Client: The target is the DUF218 domain-containing protein from Eubacteriales Family XIII. Incertae Sedis.

Target sequence: MDRQVKKEGGKHLTTLEESRYTKAKPADCALVLGASVYVDRKPSPMLKDRLDRGIELYKAGIVKKLLFSGDNGQVEYNEVEAMKEYALKAGVKKKDIFLDHAGFSTYESVYRAKSVFAVKSMIVVTQQYHEYRALYTGEKLGLEVEGIPAEDVTYRGQTMRDLREVLARAKDMGKCMYEPEPTFLGDVIPISGDGRKTW

Starting minibinder: DNTEPKILDTVARLWNLFLRTGDKKLIIRKAQKEWKRLHRMIKQNPSLSPEEKKHYSMMLEEKFSALVRRIHSQ

The two are predicted to dock like this:
Amino acid sequence: MDRQVKKEGGKHLTTLEESRYTKAKPADCALVLGASVYVDRKPSPMLKDRLDRGIELYKAGIVKKLLFSGDNGQVEYNEVEAMKEYALKAGVKKKDIFLDHAGFSTYESVYRAKSVFAVKSMIVVTQQYHEYRALYTGEKLGLEVEGIPAEDVTYRGQTMRDLREVLARAKDMGKCMYEPEPTFLGDVIPISGDGRKTW
Amino acid sequence: DNTEPKILDTVARLWNLFLRTGDKKLIIRKAQKEWKRLHRMIKQNPSLSPEEKKHYSMMLEEKFSALVRRIHSQ
């Protein structure tokens, strides 16, 4: 299961440089997956690297919008609000920022990108170890997906994250077979519209 | 007129029930049911403008999502 997820997900990995050269039109959005924030409501180094990559793609015109999802149902604070404030300070237009308040796992974030935000094409932004599972899920759910990883540095606790990722890949492979509905599934808020409707 | 209090009161009742039972799975299932009920009530409320319906639907999602995150962090 782990090897298959890495193989099938990995074929969608690309780089910013390759995407600039080959991409005929922008993707609907960059899906930036949450990694946690510190107590002062500032992004952790891991989350900051993801945000910087997503903003870079937006400013380069490779994606039309930013979609922020927490991707962690065990975080008590509102991570996507911190991500929004970071992007606003970086000069991203208000209308181009979408928040997914109810993405409690990678599977739910990807499912809701399709079903709630009507995303057809997206670039997933996270660290490479996590990209494989997110891209596998996106493909199996019928999305046009590519992955451009955030800065690839060694973060504190990476060995434990790598171990948890092996188990998560097996779980999400299983979810992709029967496609359970996410915890909350609400009205469609098209990614083509105004992101402020999600604030 | 009383849509916001209904949302907040429901979240509070679910949180208090969690504190009494400790049963994450039960409370999340109840939260899903209450979410669907409140969402329908908002959509079908003739006293709300379309803009108010959008506002309260987003508030519902935000508050219930915060509840789920809080339960999972325990």
């Amino acid at each position: 299961m782990d090897r298959q997820v890495k193989k099938e997900g990995g074929k969608h990995l690309t780089t910013l440089e390759e995407s600039r050269y080959t991409k005929a039109k922008p993707a609907d959005c960059a899906l930036v997956l949450g990694a946690s924030v510190y107590v002062d409501r500032k992004p952790s180094p891991m989350l900051k690297d993801r945000l910087d990559r997503g903003i870079e793609l937006y400013k380069a015109g490779i994606v039309k919008k930013l979609l922020f999802s927490g991707d962690n149902g065990q975080v008590e604070y509102n991570e996507v609000e911190a991500m929004k404030e970071y992007a606003l300070k970086a000069g991203v237009k208000k209308k181009d920022i979408f928040l997914d308040h109810a993405g409690f796992s990678t599977y739910e974030s990807v499912y809701r990108a399709k079903s709630v935000f009507a995303v057809k094409s997206m670039i997933v932004v996270t660290q490479q170890y996590h990209e494989y599972r997110a891209l596998y899920t996106g493909e199996k759910l019928g999305l046009e997906v590519e992955g451009i990883p955030a800065e690839d540095v060694t973060y504190r606790g990476q060995t434990m994250r790598d171990l948890r990722e092996v188990l998560a890949r097996a779980k999400d492979m299983g979810k992709c077979m029967y496609e359970p509905e996410p915890t909350f599934l609400g009205d469609v808020i098209p990614i083509s519209g105004d992101g402020r409707k999600t604030w | 007129d009383n849509t916001e209090p209904k949302i907040l009161d429901t979240v509070a009742r679910l949180w208090n029930l969690f504190l009494r039972t400790g049963d994450k799975k039960l409370i999340i299932r109840k939260a899903q049911k209450e979410w669907k009920r409140l969402h329908r009530m908002i959509k079908q409320n003739p006293s709300l403008s379309p803009e108010e319906k959008k506002h309260y639907s987003m508030m519902l999602e935000e508050k219930f999502s915060a509840l789920v995150r809080r339960i999972h962090s325990q």

Consultant: All structures and binding effects here are computed predictions, with no assay behind them.

Client: What does the substitution I28S do to the starting binder?

Consultant: Computed binding goes down. I28, on the binder's second helix, only grazes target T183, yet with serine the model finds no reliable placement for the binder. So light a contact does not explain the loss. The starting design remains our template, the best so far and the basis for the next step.

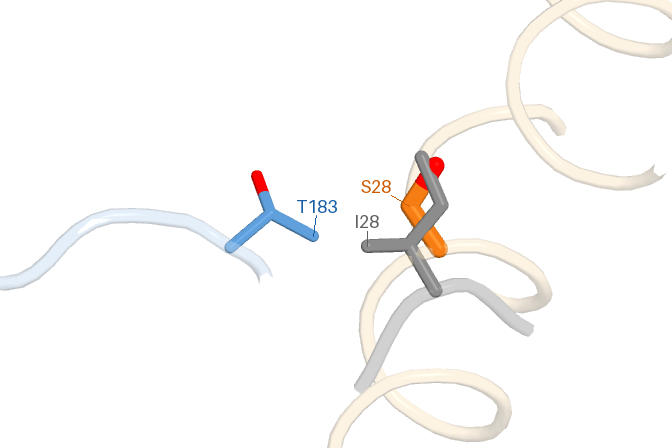
I28S near target T183, with the old side chain in gray, the new one in orange and target residues in blue. Only one of the repeated predictions is pictured each time, with dashes for its possible hydrogen bonds; the discussion ignores those that don't recur across predictions.

Client: How about S65N, on the third helix?

Consultant: It ranks lower. Binder S65 hydrogen-bonds to the backbone of target H101 and rests against target F104, whereas the variant's docking is uncertain. Asparagine can also form hydrogen bonds, so its extra size may be the trouble this close to the target backbone.

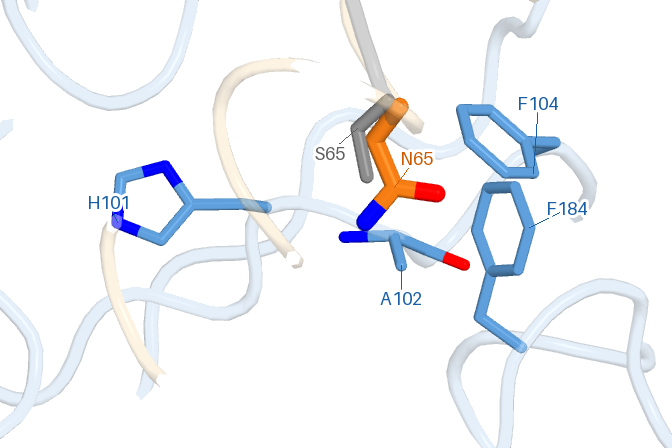
S65N overlaid on the template's pose, with target H101, A102, F104 and F184.

Client: And its neighbor, with F64Y?

Consultant: That underperforms in silico. The ring of binder F64 lies against target F184, and adding a hydroxyl leaves no dependable complex. A plausible reason is the cost of burying a polar group in a hydrophobic contact.

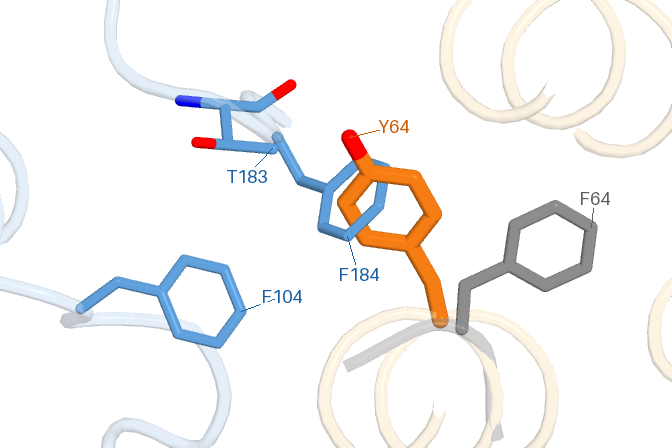
F64Y superimposed on the template's pose, with target F104, T183 and F184.

Client: What happens with V68T, a turn further along?

Consultant: It is inferior by the score. Binder V68 touches the rings of target F104 and F184; with threonine, the binding arrangement is unresolved. The two side chains have nearly the same shape, which suggests that polarity is what this aromatic patch disfavors.

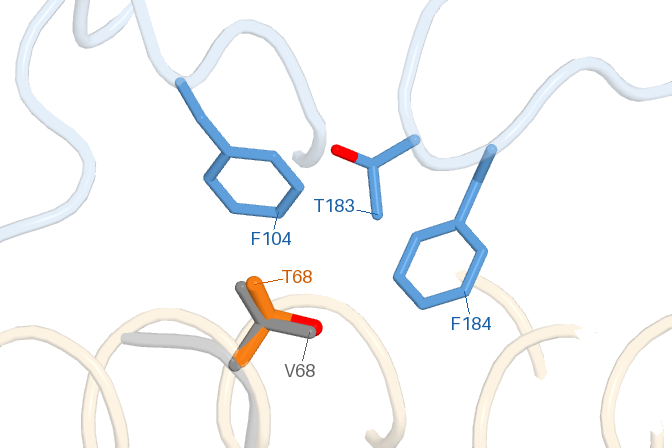
V68T placed on the template's pose, beside target F104, T183 and F184.

Client: What does S73L do, near the end of that helix?

Consultant: Computed binding is about unchanged. Binder S73 just brushes target Q74, while leucine sits against G73 and Q74, and binder R69 picks up contact with target N72. Added contact on this loop brings no clear benefit, so the template keeps serine.

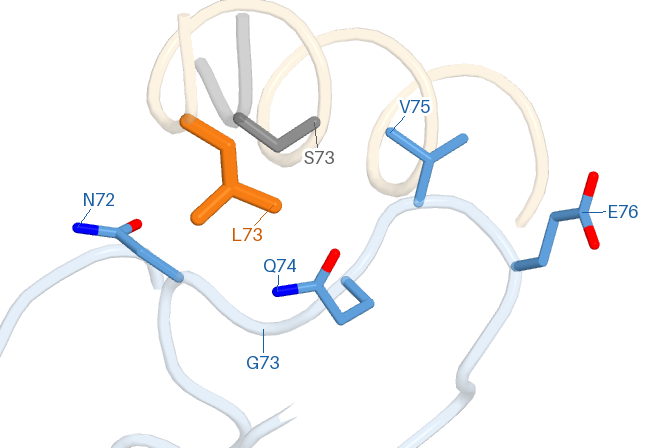
S73L alongside target N72, G73, Q74, V75 and E76.

Client: Back on the second helix, how does H39N fare?

Consultant: The variant ranks lower. Binder H39 hydrogen-bonds to target D187, and with asparagine the model cannot place the binder with confidence. The shorter side chain may fail to meet the carboxylate at a suitable distance and angle.

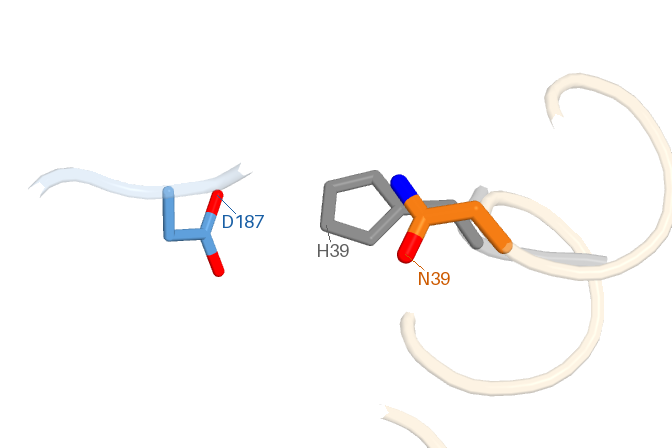
H39N and target D187.

Client: What about E62K, on the third helix?

Consultant: Computed binding goes up sharply. Binder E62 lies against target H101. Lysine keeps that contact and adds a hydrogen bond to the backbone of target W199. Its amino group can donate to a backbone oxygen, which a charged glutamate cannot, and that probably underlies the gain. The E62K variant becomes the template.

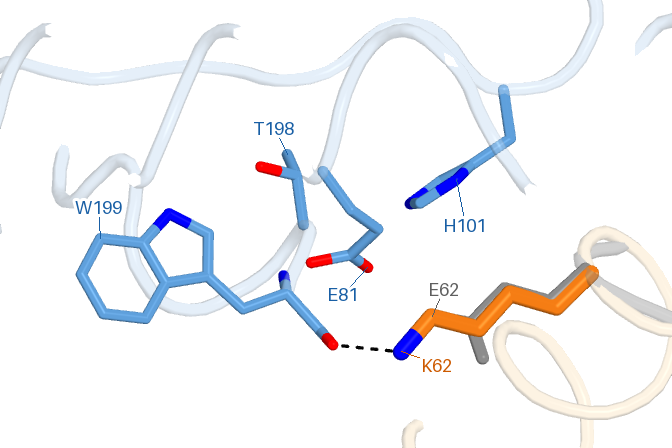
E62K among target E81, H101, T198 and W199.

Client: The next step is R70M. How does it compare?

Consultant: It underperforms the new template in silico. R70, on the binder's third helix, contacts target E76 and forms a salt bridge with it. Methionine touches target V75 instead, and that hydrophobic contact apparently does not make up for the charge pair. R70 stays.

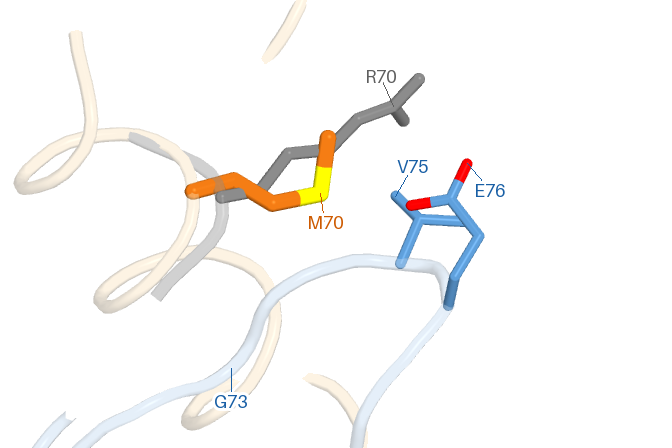
R70M with target G73, V75 and E76.

Client: And Q32S, on the second helix?

Consultant: It ranks far lower. Binder Q32 both hydrogen-bonds to the backbone of target T183 and nestles against that residue. Serine retains the bond but loses the packing, and a new salt bridge from binder K36 to target E181 does not rescue it. Glutamine's length seems to matter as well as its polar tip.

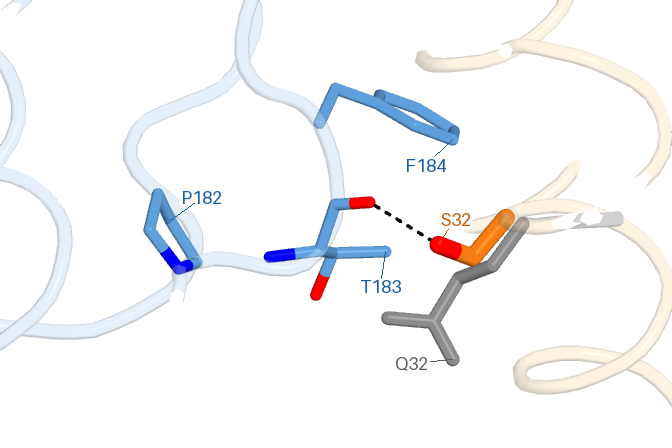
Q32S beside target P182, T183 and F184.

Client: What comes of W35F, one turn along?

Consultant: This one is superior by the score. Phenylalanine covers the same target loop residues as tryptophan: F184, L185 and G186. Elsewhere, binder A31 now meets target F184, binder H39 meets target G186, and binder S57 hydrogen-bonds to target D187. The smaller ring may let the binder settle closer to this loop. Binder R70 loses its contact and salt bridge with target E76, so that pairing appears dispensable here. The template is now W35F/E62K.

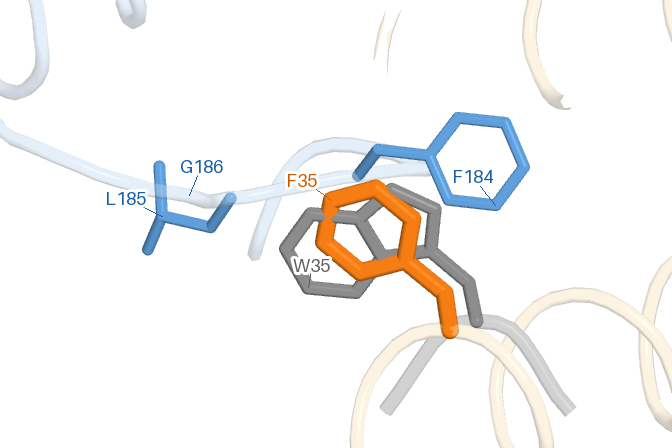
W35F against target F184, L185 and G186.

Client: What if that position then takes F35L?

Consultant: Computed binding goes down steeply. Where binder F35 spans target F184 through G186, the leucine variant has no trustworthy docked structure. Leucine is hydrophobic too, so the loop probably favors a broad, flat ring over a shorter, branched side chain.

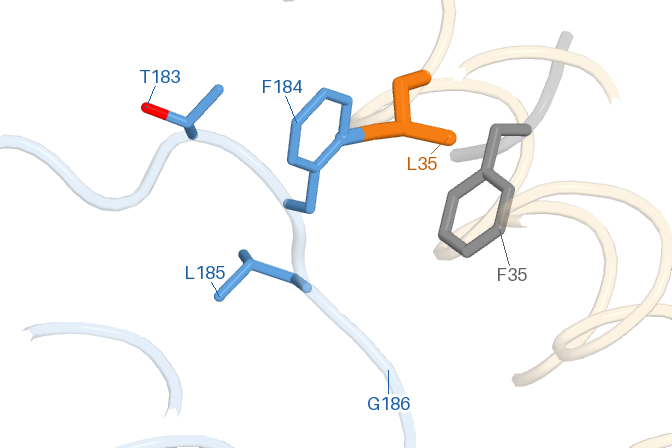
F35L with target T183, F184, L185 and G186.

Client: How does E61W do, on the third helix?

Consultant: It is far inferior by the score. Binder E61 has mixed surroundings on the target: it touches A102 and forms a salt bridge with R112, but lies near the like charge of D100. Tryptophan contacts all of those plus H101, F117 and I189. Despite that reach, it gives up the salt bridge, and its bulk may crowd the site.

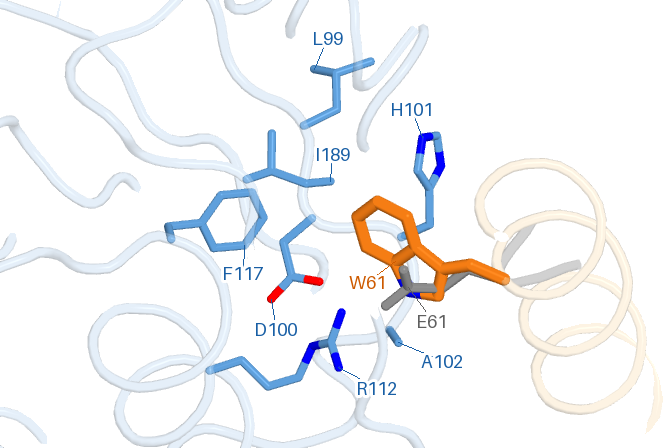
E61W amid target D100, H101, A102, R112, F117 and I189.

Client: What is the effect of K62G?

Consultant: The design ranks much lower. In this template, binder K62 lies against target H101 and W199 and bonds to the W199 backbone. Glycine holds no lasting contact, and binder R69 loses a hydrogen bond to the backbone of target N72. Binder E61 is no longer near target D100, but any relief seems outweighed. Glycine may also loosen the helix.

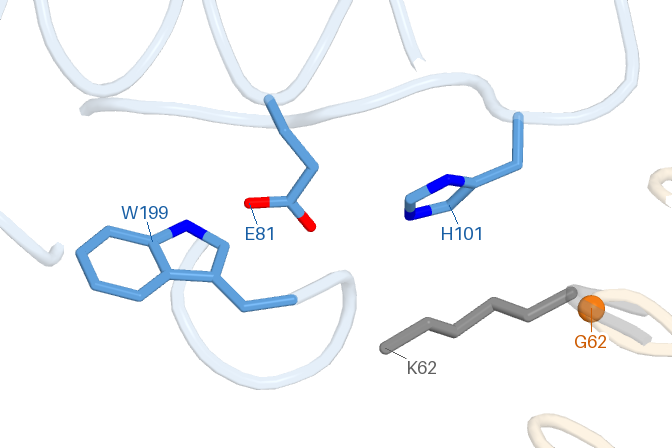
K62G near target E81, H101 and W199.

Client: And K62T?

Consultant: It underperforms in silico. Threonine still touches target H101 but loses both the packing and the hydrogen bond at W199, presumably because it is too short to reach.

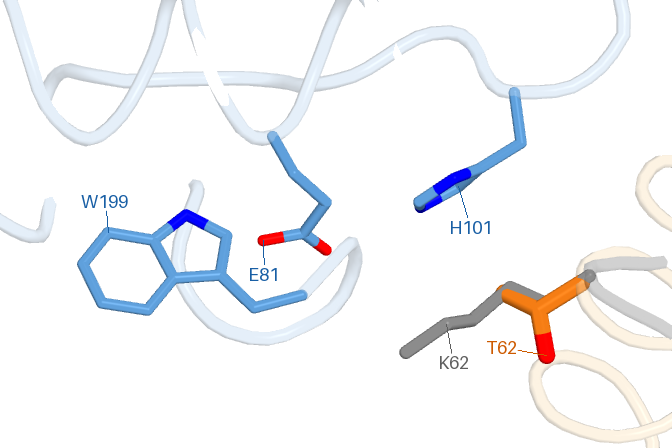
K62T with target E81, H101 and W199.

Client: What about K62H?

Consultant: Computed binding goes down a long way. Histidine rests on target H101 and even hydrogen-bonds to it, but leaves W199 unengaged. Glutamate, glycine, threonine and histidine all miss W199 and all trail lysine, which points to that link as the valuable one. The contacts do not explain why histidine fares worse than threonine. K62 is retained.

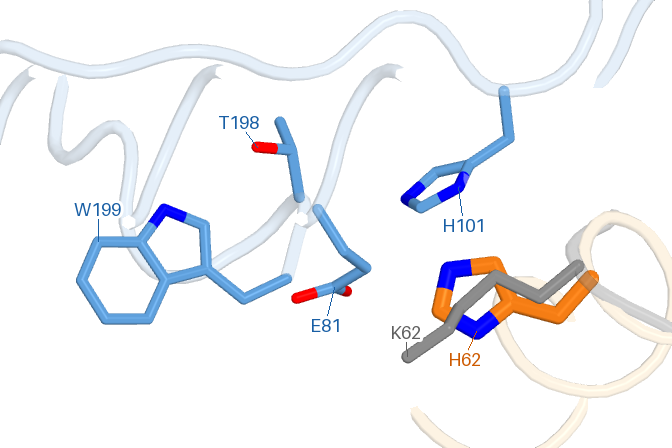
K62H beside target E81, H101, T198 and W199.

Client: Returning to position 61, what does E61L do?

Consultant: It outperforms the template in silico. Leucine only skims target A102, R112 and F184. The salt bridge to R112 goes, as do binder R69's bond to the target N72 backbone and binder H72's contacts with target G73 and Q74. The gain may come from removing a negative charge beside target D100. Tryptophan removes it too, so moderate size probably matters as well. The template becomes W35F/E61L/E62K.

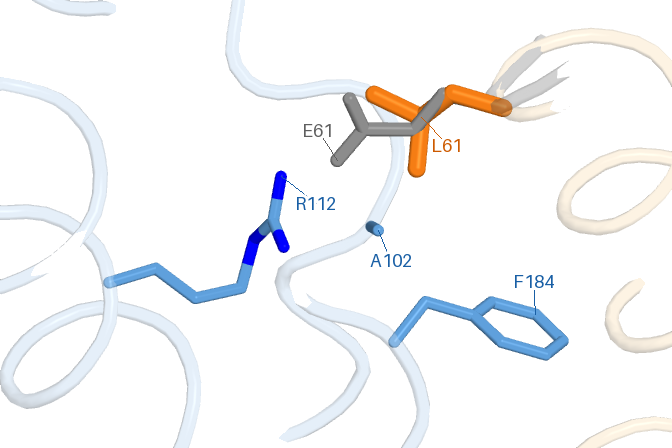
E61L with target A102, R112 and F184.

Client: How does H39K compare with that?

Consultant: It ranks lower. Lysine keeps binder H39's contact with target G186 and turns the hydrogen bond to D187 into a salt bridge. Meanwhile, the template's salt bridge between binder K36 and target E181 disappears. That loss, or lysine's greater flexibility, may offset the new charge pair. Since asparagine also falls short, histidine's particular shape seems to suit this spot.

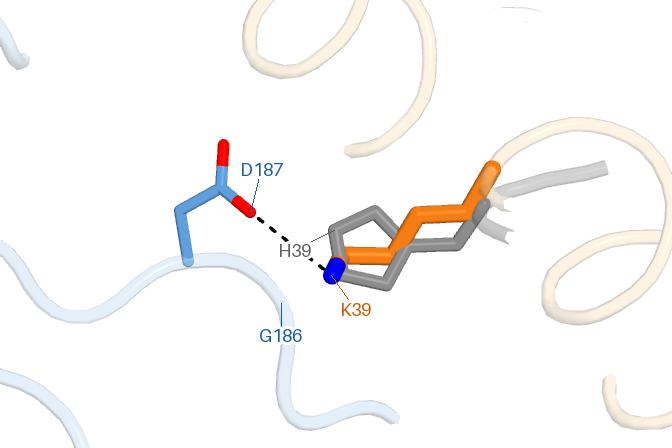
H39K next to target G186 and D187.

Client: And F35M?

Consultant: By the score, it is inferior. Methionine holds on to target F184 but loses F35's contact with G186. Binder L61 gains firmer contact with target F184, while binder K36 loses its salt bridge to target E181. As with leucine at position 35, a side chain without a ring appears to cover the loop less well. F35 stays.

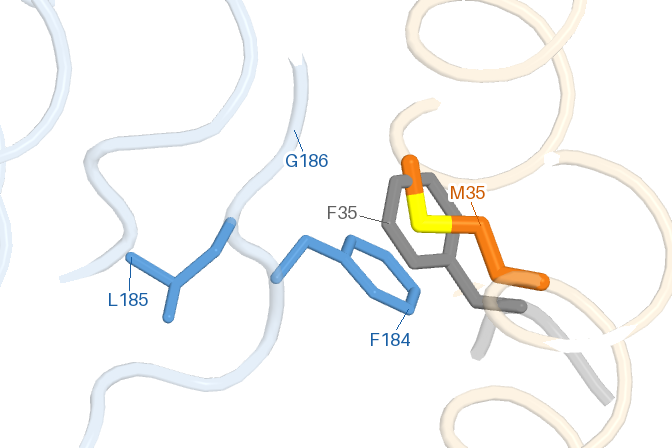
F35M against target F184, L185 and G186.

Client: Which design is best overall?

Consultant: W35F/E61L/E62K, which ranks far higher than the start and has a confidently predicted interface.

Its sequence: DNTEPKILDTVARLWNLFLRTGDKKLIIRKAQKEFKRLHRMIKQNPSLSPEEKKHYSMMLLKKFSALVRRIHSQ

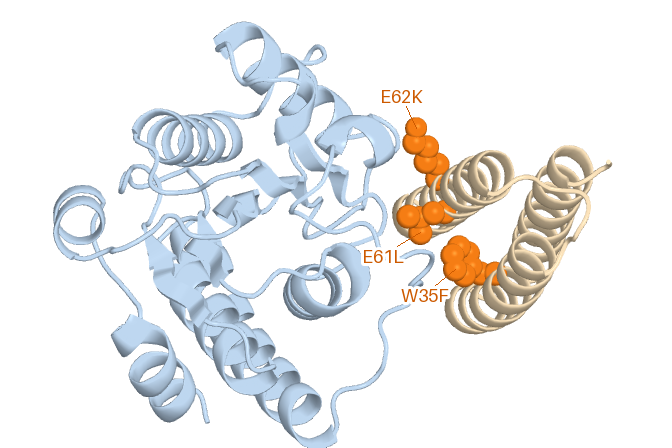
The whole final complex, with the target in pale blue, the binder in pale orange and the W35F/E61L/E62K side chains as orange spheres.

Client: So what does this target want from a binder?

Consultant: The predictions favor a second helix fitted to the target loop from E181 to D187. Binder Q32 supplies packing and a backbone hydrogen bond at T183, F35 lays a compact aromatic ring over F184 and G186, and H39 bonds to D187. Binder K36 pairs with target E181, and binder K43 and S57 also engage D187, though no step tests those three.

On the third helix, they favor nonpolar F64 against target F184, nonpolar V68 against target F104 and F184, and a small S65 bonded to the target H101 backbone. Position 62 does best with lysine, a long donor that reaches the target W199 backbone, and position 61 with a neutral, medium-sized leucine. Binder M58 on target T198 and binder R69 on target G73, H101 and F104 add modelled contacts that no substitution probes.

The predictions disfavor hydroxyls at binder positions 64 and 68, added bulk at 65, tryptophan at 61, shorter side chains at 28, 32 or 62, and losing the rings at 35 or 39. They also prefer arginine to methionine at 70. Extra contacts or a new salt bridge do not by themselves raise computed binding; size, reach and polarity appear to need matching to each site.